# Mutations at a nanobody interface with an S-phase kinase-associated protein

A lone arginine supplies the only positive charge in this site on an asterid S-phase kinase-associated protein. It sits on a strand beside loops bearing prolines and small polar residues.

Target sequence: MSSSKTIVLRSSDGETFVVDEVVAVESQTIKHMIEDGCADTSIPLPNVTSKILSKVIEYCKKHVETPNSDERSLKRILNPLILTL

Starting nanobody: QVQLVESGGGLVQPGGSLRLSCAASGSISRFNYVGWYRQAPGEQRESVASMLRKGSAVYADSVKGRFTISRDNAKNTVALQMNSLKPEDTAVYYCHASLGLRGEVYDYWGQGTQVTVSS

This is the structural model for those sequences.
């Protein structure tokens, strides 16, 4: 049985972002938090503002849809921020 | 409907300590996390610390090493031990509980307790 699963991410300033789990796990930090037992959950990200989180989600969505897109340049900007999650 | 009530705020000197407590009217073990936000006047609300369902904690970098979040499931309380307080920690502290279910978010907020760090 397969079902679409969504994850709720909450930024440091309190905004919520609903994303598919497939998109969320493009971030290694979020993936590790899901693995720590927060699946089917709301996940607090105390060190990422909503401004930054929206860009991370946009990057992750593009990577899932088109893995060979311009991920390299966006990754250089976002990887330090993702690692601080 | 769950209600959250904070206590333990007050005035303290820099370097001092305070312990905040958040009492829930229902079971806190149902939430994905229960934790603390803070907001200073004119500033954006910010996450401070959260206790996840399985008992792990996450902290804002600005408080890591100084603040400790803990949970007492029998009393339905979450506490924030705040040590080495700085003037920058001055804010209203809000207890927050969140439950995310299949894209819906259920949020519960307390009314807040004032923490003032000043000589």
């Amino acid at each position: 049985m397969s079902s679409s699963k969504t994850i709720v991410l909450r930024s440091s300033d309190g905004e919520t972002f609903v994303v598919d789990e497939v998109v969320a796990v493009e971030s290694q930090t979020i993936k590790h938090m899901i693995e720590d037992g927060c699946a089917d959950t709301s996940i607090p990200l105390p060190n990422v503002t909503s401004k930054i989180l929206s860009k991370v989600i946009e990057y992750c969505k593009k990577h899932v849809e088109t893995p060979n897109s311009d991920e390299r340049s966006l990754k250089r900007i976002l990887n330090p921020l993702i690692l601080t999650l | 409907q769950v209600q959250l009530v904070e206590s333990g705020g007050g005035l303290v000197q820099p370097g001092g300590s305070l312990r905040l407590s958040c009492a829930a009217s229902g079971s806190i073990s149902r939430f994905n996390y229960v934790g603390w936000y803070r907001q200073a006047p004119g500033e954006q609300r910010e996450s401070v610390a959260s206790m996840l369902r399985k008992g792990s904690a996450v902290y804002a970098d600005s408080v890591k090493g100084r603040f400790t979040i803990s949970r007492d499931n029998a009393k339905n309380t979450v506490a924030l031990q705040m040590n080495s307080l700085k003037p920058e920690d001055t804010a209203v502290y809000y207890c927050h509980a969140s439950l995310g279910l299949r894209g819906e978010v259920y949020d519960y907020w307390g009314q807040g307790t004032q923490v003032t760090v000043s000589s």

All structures and binding effects described here were computed and would need experiments to confirm them. Numbering is sequential along each chain and follows no antibody scheme.

In the starting design, the target's Arg10 formed a salt bridge with binder Asp107 and a hydrogen bond with binder Tyr33. CDR2 lay against target Pro44 and Pro46, while the framework met target Ser12, Asp13 and Asn47. Each variant was built on the running best and compared with it.

## 1. Tyr33Gln

Tyr33Gln in CDR1 weakened predicted binding. The tyrosine had hydrogen-bonded to target Arg10 and rested against Ser42 and Pro44, whereas the variant could not be placed reliably. In this background, glutamine apparently did not make up for the lost ring.

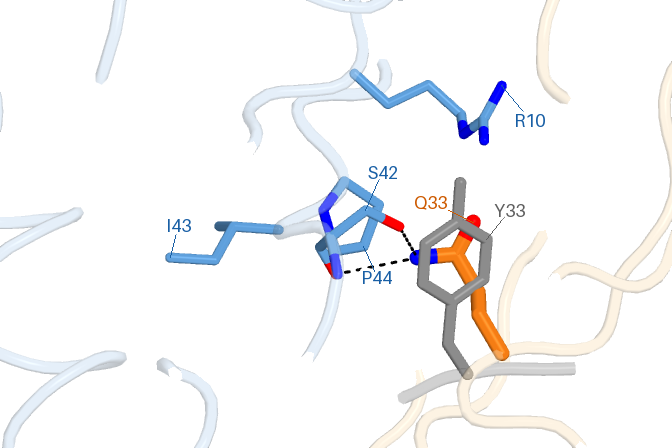
Tyr33Gln near target Arg10, Ser42 and Pro44, with the old side chain gray, the new one orange and target residues blue. In every panel, a dashed line is a polar contact in that particular model; the text goes by what most predictions agree on, which may be fewer bonds.

## 2. Leu52Asn, Ser98Ala and Arg102Pro

With Leu52Asn in CDR2 and Ser98Ala and Arg102Pro in CDR3, predicted binding was much weaker and the pose uncertain. Leu52 had covered target Met33, Cys38 and Pro44, a nonpolar patch probably ill suited to asparagine. Alanine also removed Ser98's hydrogen bond to target Ser42, and proline may have distorted the loop, although Arg102 had no stable contact.

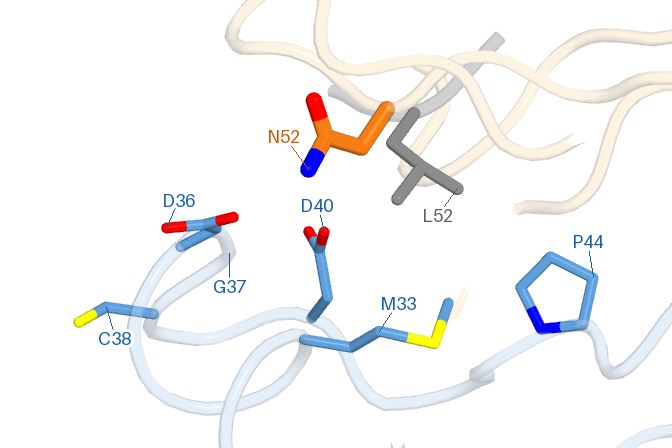
Leu52Asn near target Met33, Cys38 and Pro44.

## 3. Tyr33Arg and Gly103Leu

Predicted binding was far weaker after Tyr33Arg and Gly103Leu, and no dependable pose emerged. Arginine replaced a hydrogen-bond partner of target Arg10 with a like charge, which could repel it. Gly103 in CDR3 had no lasting contact, but its flexibility may have mattered.

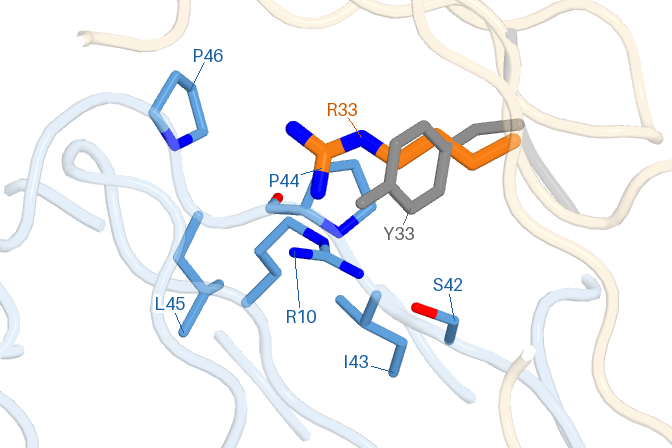
Tyr33Arg, laid onto the earlier design's pose, near target Arg10, Ser42 and Pro44.

## 4. Tyr33Arg, Leu99Asp and Gly103Asn

Combining Tyr33Arg with Leu99Asp and Gly103Asn also left predicted binding much weaker, with the pose unresolved. Neither CDR3 position had consistently touched the target. Charge repulsion was again plausible, but both Arg33 variants also lost Gly103, so the causes could not be separated.

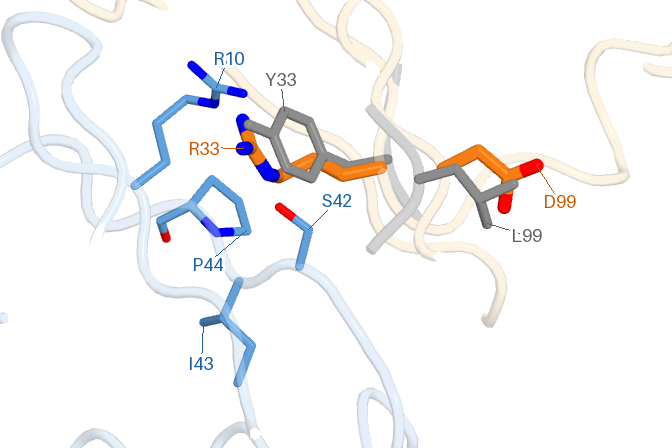
Tyr33Arg and Leu99Asp, laid onto the earlier design's pose, with target Arg10, Ser42 and Pro44.

## 5. Asn32Asp and Asp107Trp

Asn32Asp in CDR1 and Asp107Trp in CDR3 greatly weakened predicted binding. Asn32 had lain against target Ser42, and Asp107 had paired with Arg10. The new pose was uncertain, but tryptophan cannot form that salt bridge, and the added aspartate may have been unfavorable near target Asp40.

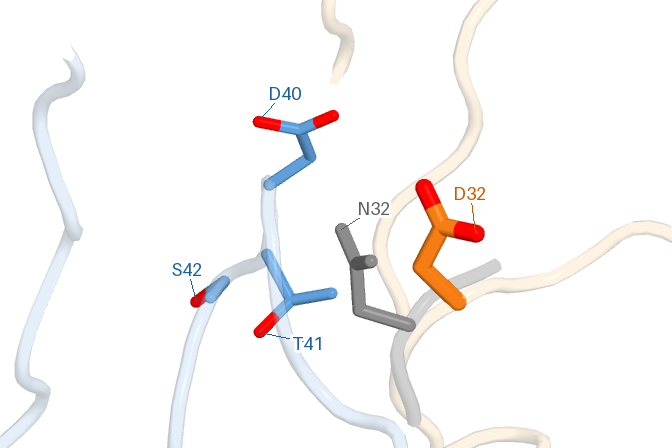
Asn32Asp, laid onto the earlier design's pose, near target Asp40, Thr41 and Ser42.

## 6. Leu99Arg

Leu99Arg gave weaker predicted binding. Neither side chain made stable contact with the target, yet neighboring Ser98 lost its hydrogen bond to target Ser42, suggesting an indirect effect on CDR3.

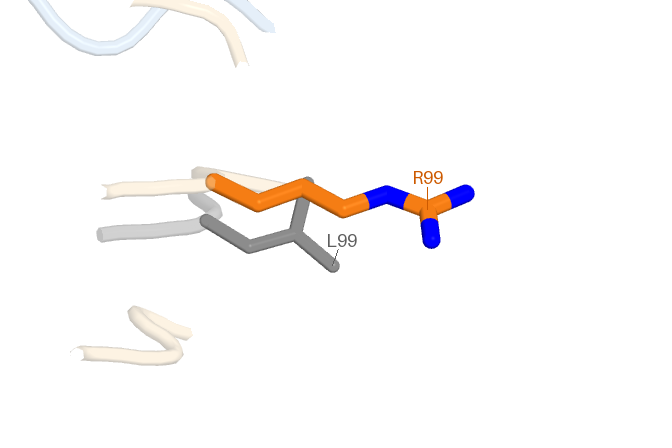
Leu99Arg, with no target residue close enough to draw.

## 7. Tyr33Gln and Gly100Leu

Predicted binding was stronger with Tyr33Gln and Gly100Leu, and the pair became the running best. Gly100 in CDR3 had only grazed target Asp40 and Thr41, whereas leucine packed against both and reached Val8. Gln33 exchanged the tyrosine's contacts for hydrogen bonds to target Thr41 and Ser42, including the Ser42 backbone.

Elsewhere, binder Lys54 gained a hydrogen bond to the target's Asp36 backbone. Binder Tyr59, His96 and Ser98 lost their links to target Asn47, Arg10 and Ser42, respectively. Because Tyr33Gln alone had been unfavorable, Leu100 made the difference, perhaps by anchoring the loop that glutamine bonded to. Leu100 was not tested with Tyr33.

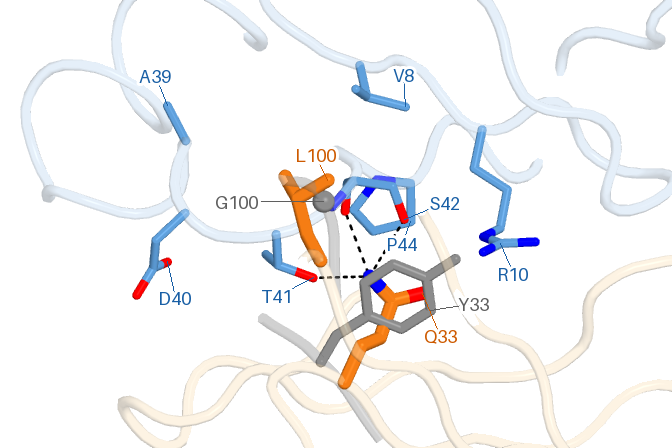
Tyr33Gln and Gly100Leu with target Val8, Asp40, Thr41 and Ser42.

## 8. Ser56Met

Ser56Met in CDR2 strengthened predicted binding and was carried forward. Serine had made no persistent contact, while the longer, nonpolar methionine reached target Met33 and Cys38, probably burying more hydrophobic surface. Binder Ser98 also gained a hydrogen bond to target Arg10.

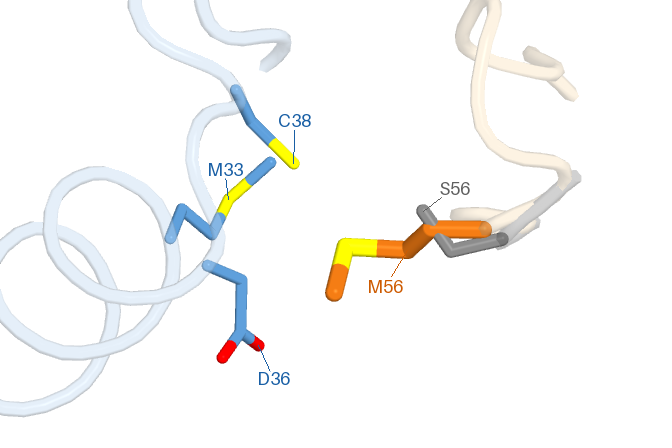
Ser56Met near target Met33, Asp36 and Cys38.

## 9. Leu52Ala, Lys54Arg and Tyr59Ile

The CDR2 mutations Leu52Ala, Lys54Arg and Tyr59Ile made predicted binding far weaker and the pose unreliable. Leu52 had packed against target Cys38, Thr41 and Pro44, while Lys54 had only brushed Asp36 and Gly37, and Tyr59 had skimmed Pro46 and Asn47. Shortening the leucine was the likeliest cause, though it was not isolated.

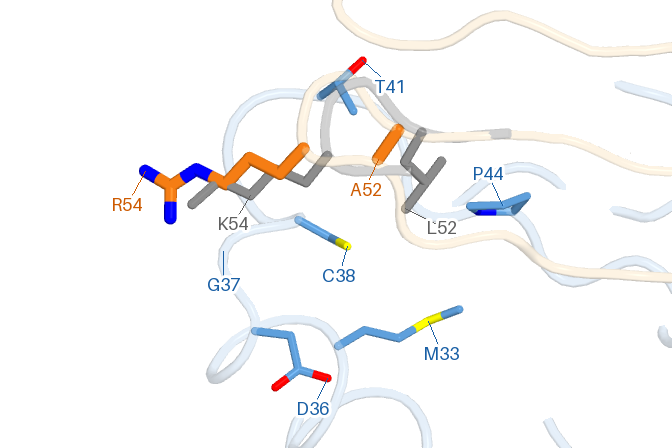
Leu52Ala and Lys54Arg near target Asp36, Gly37, Cys38 and Pro44.

## 10. Tyr59Phe

Tyr59Phe left predicted binding essentially unchanged and was not kept. Both rings made only marginal contact with target Pro46 and Asn47, so the hydroxyl appeared dispensable.

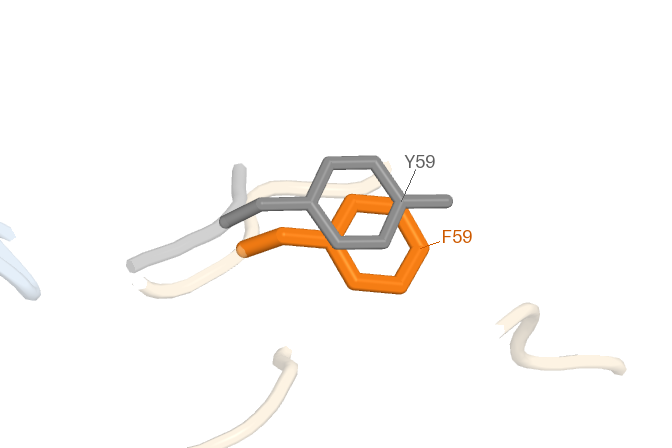
Tyr59Phe, with no target residue close enough to draw.

## 11. Gln33Met, Val58Trp and His96Asp

Much weaker predicted binding followed Gln33Met, Val58Trp and His96Asp, and the complex was poorly defined. Methionine could not reproduce the glutamine's hydrogen bonds to target Thr41 and Ser42. Tryptophan may have crowded target Pro44 and Pro46, where Val58 had fitted. His96 had scarcely reached target Arg10, and an acid there did not rescue the combination.

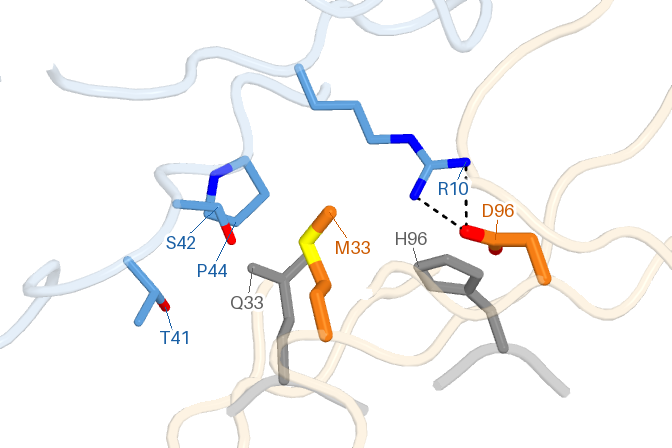
Gln33Met and His96Asp with target Arg10, Thr41, Ser42 and Pro44.

## 12. Gln33Arg and Asp107Glu

Gln33Arg with Asp107Glu sharply weakened predicted binding, leaving no trustworthy pose. Arginine replaced the amide that bonded to target Thr41 and Ser42 and brought positive charge near Arg10. Glutamate kept the charge needed for the Arg10 salt bridge, but its extra length may have spoiled the geometry.

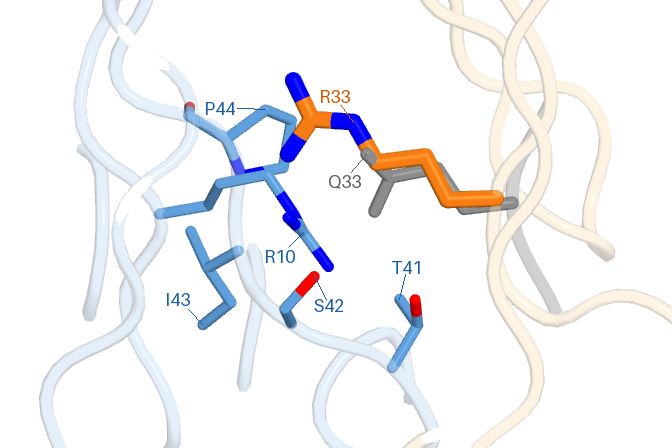
Gln33Arg, laid onto the earlier design's pose, near target Arg10, Thr41 and Ser42.

## 13. Asp107Arg

Asp107Arg alone made predicted binding much weaker. Although the pose was uncertain, reversing the charge removed the salt bridge to target Arg10 and probably introduced repulsion.

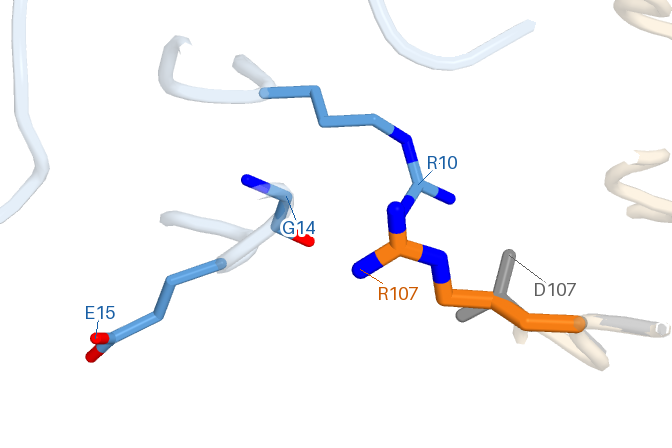
Asp107Arg, laid onto the earlier design's pose, near target Arg10, Gly14 and Glu15.

## 14. Leu100Tyr

Predicted binding was weaker with Leu100Tyr. Like leucine, tyrosine packed against target Val8, Asp40 and Thr41. However, binder Ser98 lost its hydrogen bond to target Arg10 and binder Val105 left target Thr16, suggesting that the larger ring displaced CDR3.

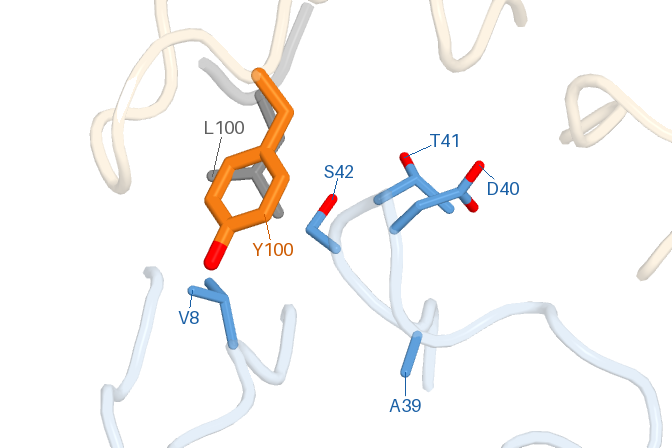
Leu100Tyr near target Val8, Asp40 and Thr41.

## 15. Asn32Ser, Ser50Val and Val58Leu

Asn32Ser, Ser50Val and Val58Leu together gave stronger predicted binding and entered the running best. Ser32 kept the asparagine's packing against target Thr41 and added a hydrogen bond to it. In CDR2, Val50 replaced a polar contact with target Pro44 with a nonpolar one, plausibly a better match for the proline ring. Leu58 kept the valine's contact with Pro44 but not Pro46, and binder Tyr59 regained its backbone hydrogen bond to target Asn47. The individual contributions were not resolved.

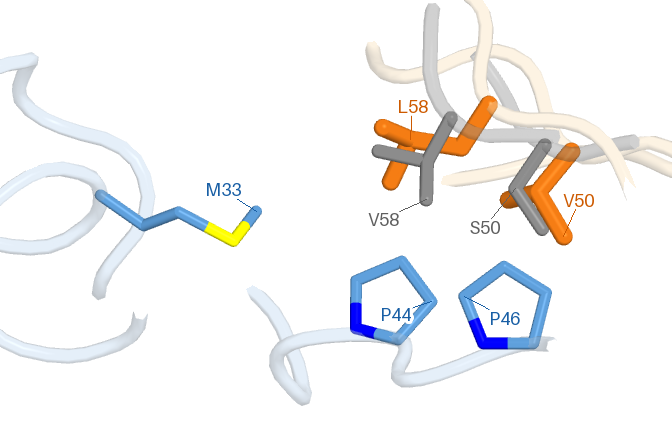
Val58Leu and Ser50Val near target Met33, Pro44 and Pro46.

## 16. Ala57Thr and Tyr59Phe

With Ala57Thr and Tyr59Phe, predicted binding stayed about the same, and neither was retained. Position 57 had no stable contact before or after, and Phe59 preserved the bond to target Asn47, which used the binder's backbone. Binder Leu58 gained contact with target Pro46, while binder Lys54 lost a hydrogen bond to the target's Gly37 backbone.

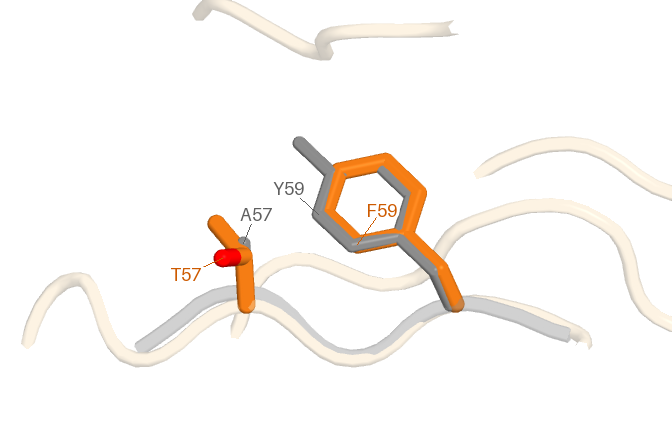
Tyr59Phe and Ala57Thr, with no target residue close enough to draw.

## The best design and what the target favors

Variant 15 was the best overall, carrying Asn32Ser, Tyr33Gln, Ser50Val, Ser56Met, Val58Leu and Gly100Leu. Its predicted binding was far stronger than the starting design's, and its interface was modelled with confidence.

Final nanobody: QVQLVESGGGLVQPGGSLRLSCAASGSISRFSQVGWYRQAPGEQRESVAVMLRKGMALYADSVKGRFTISRDNAKNTVALQMNSLKPEDTAVYYCHASLLLRGEVYDYWGQGTQVTVSS

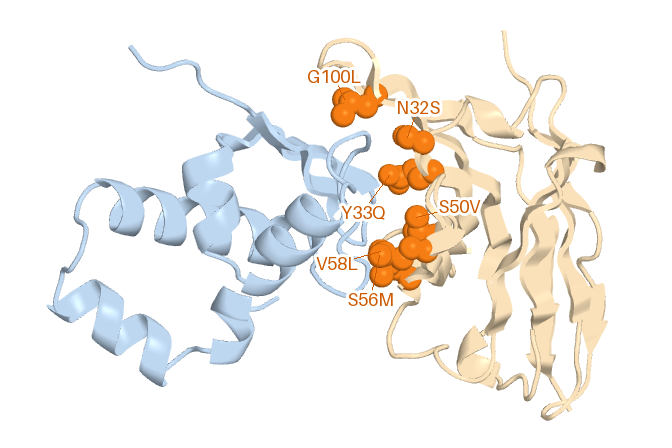
The final complex, with the target pale blue, the binder pale orange and side chains that differ from the start as orange spheres.

The predictions favored an aspartate at binder position 107, pairing with target Arg10 alongside Ser98. They favored neutral polar residues, Ser32 and Gln33, against target Thr41 and Ser42, with the glutamine accompanied by Leu100 over target Val8, Asp40 and Thr41. Medium-sized nonpolar side chains at binder positions 50, 52, 56 and 58 suited the target's Cys38 and Pro44 patch. The final model also held a salt bridge from binder Arg53 to target Asp40 and framework hydrogen bonds to target Ser12, Asp13 and Asn47, none probed directly. Position 59 accepted tyrosine or phenylalanine.

The predictions disfavored arginine at binder positions 99 and 107 and tyrosine at 100. Arginine at 33, a small or polar residue at 52 and tryptophan at 58 also appeared best avoided, although these were tested only alongside other mutations.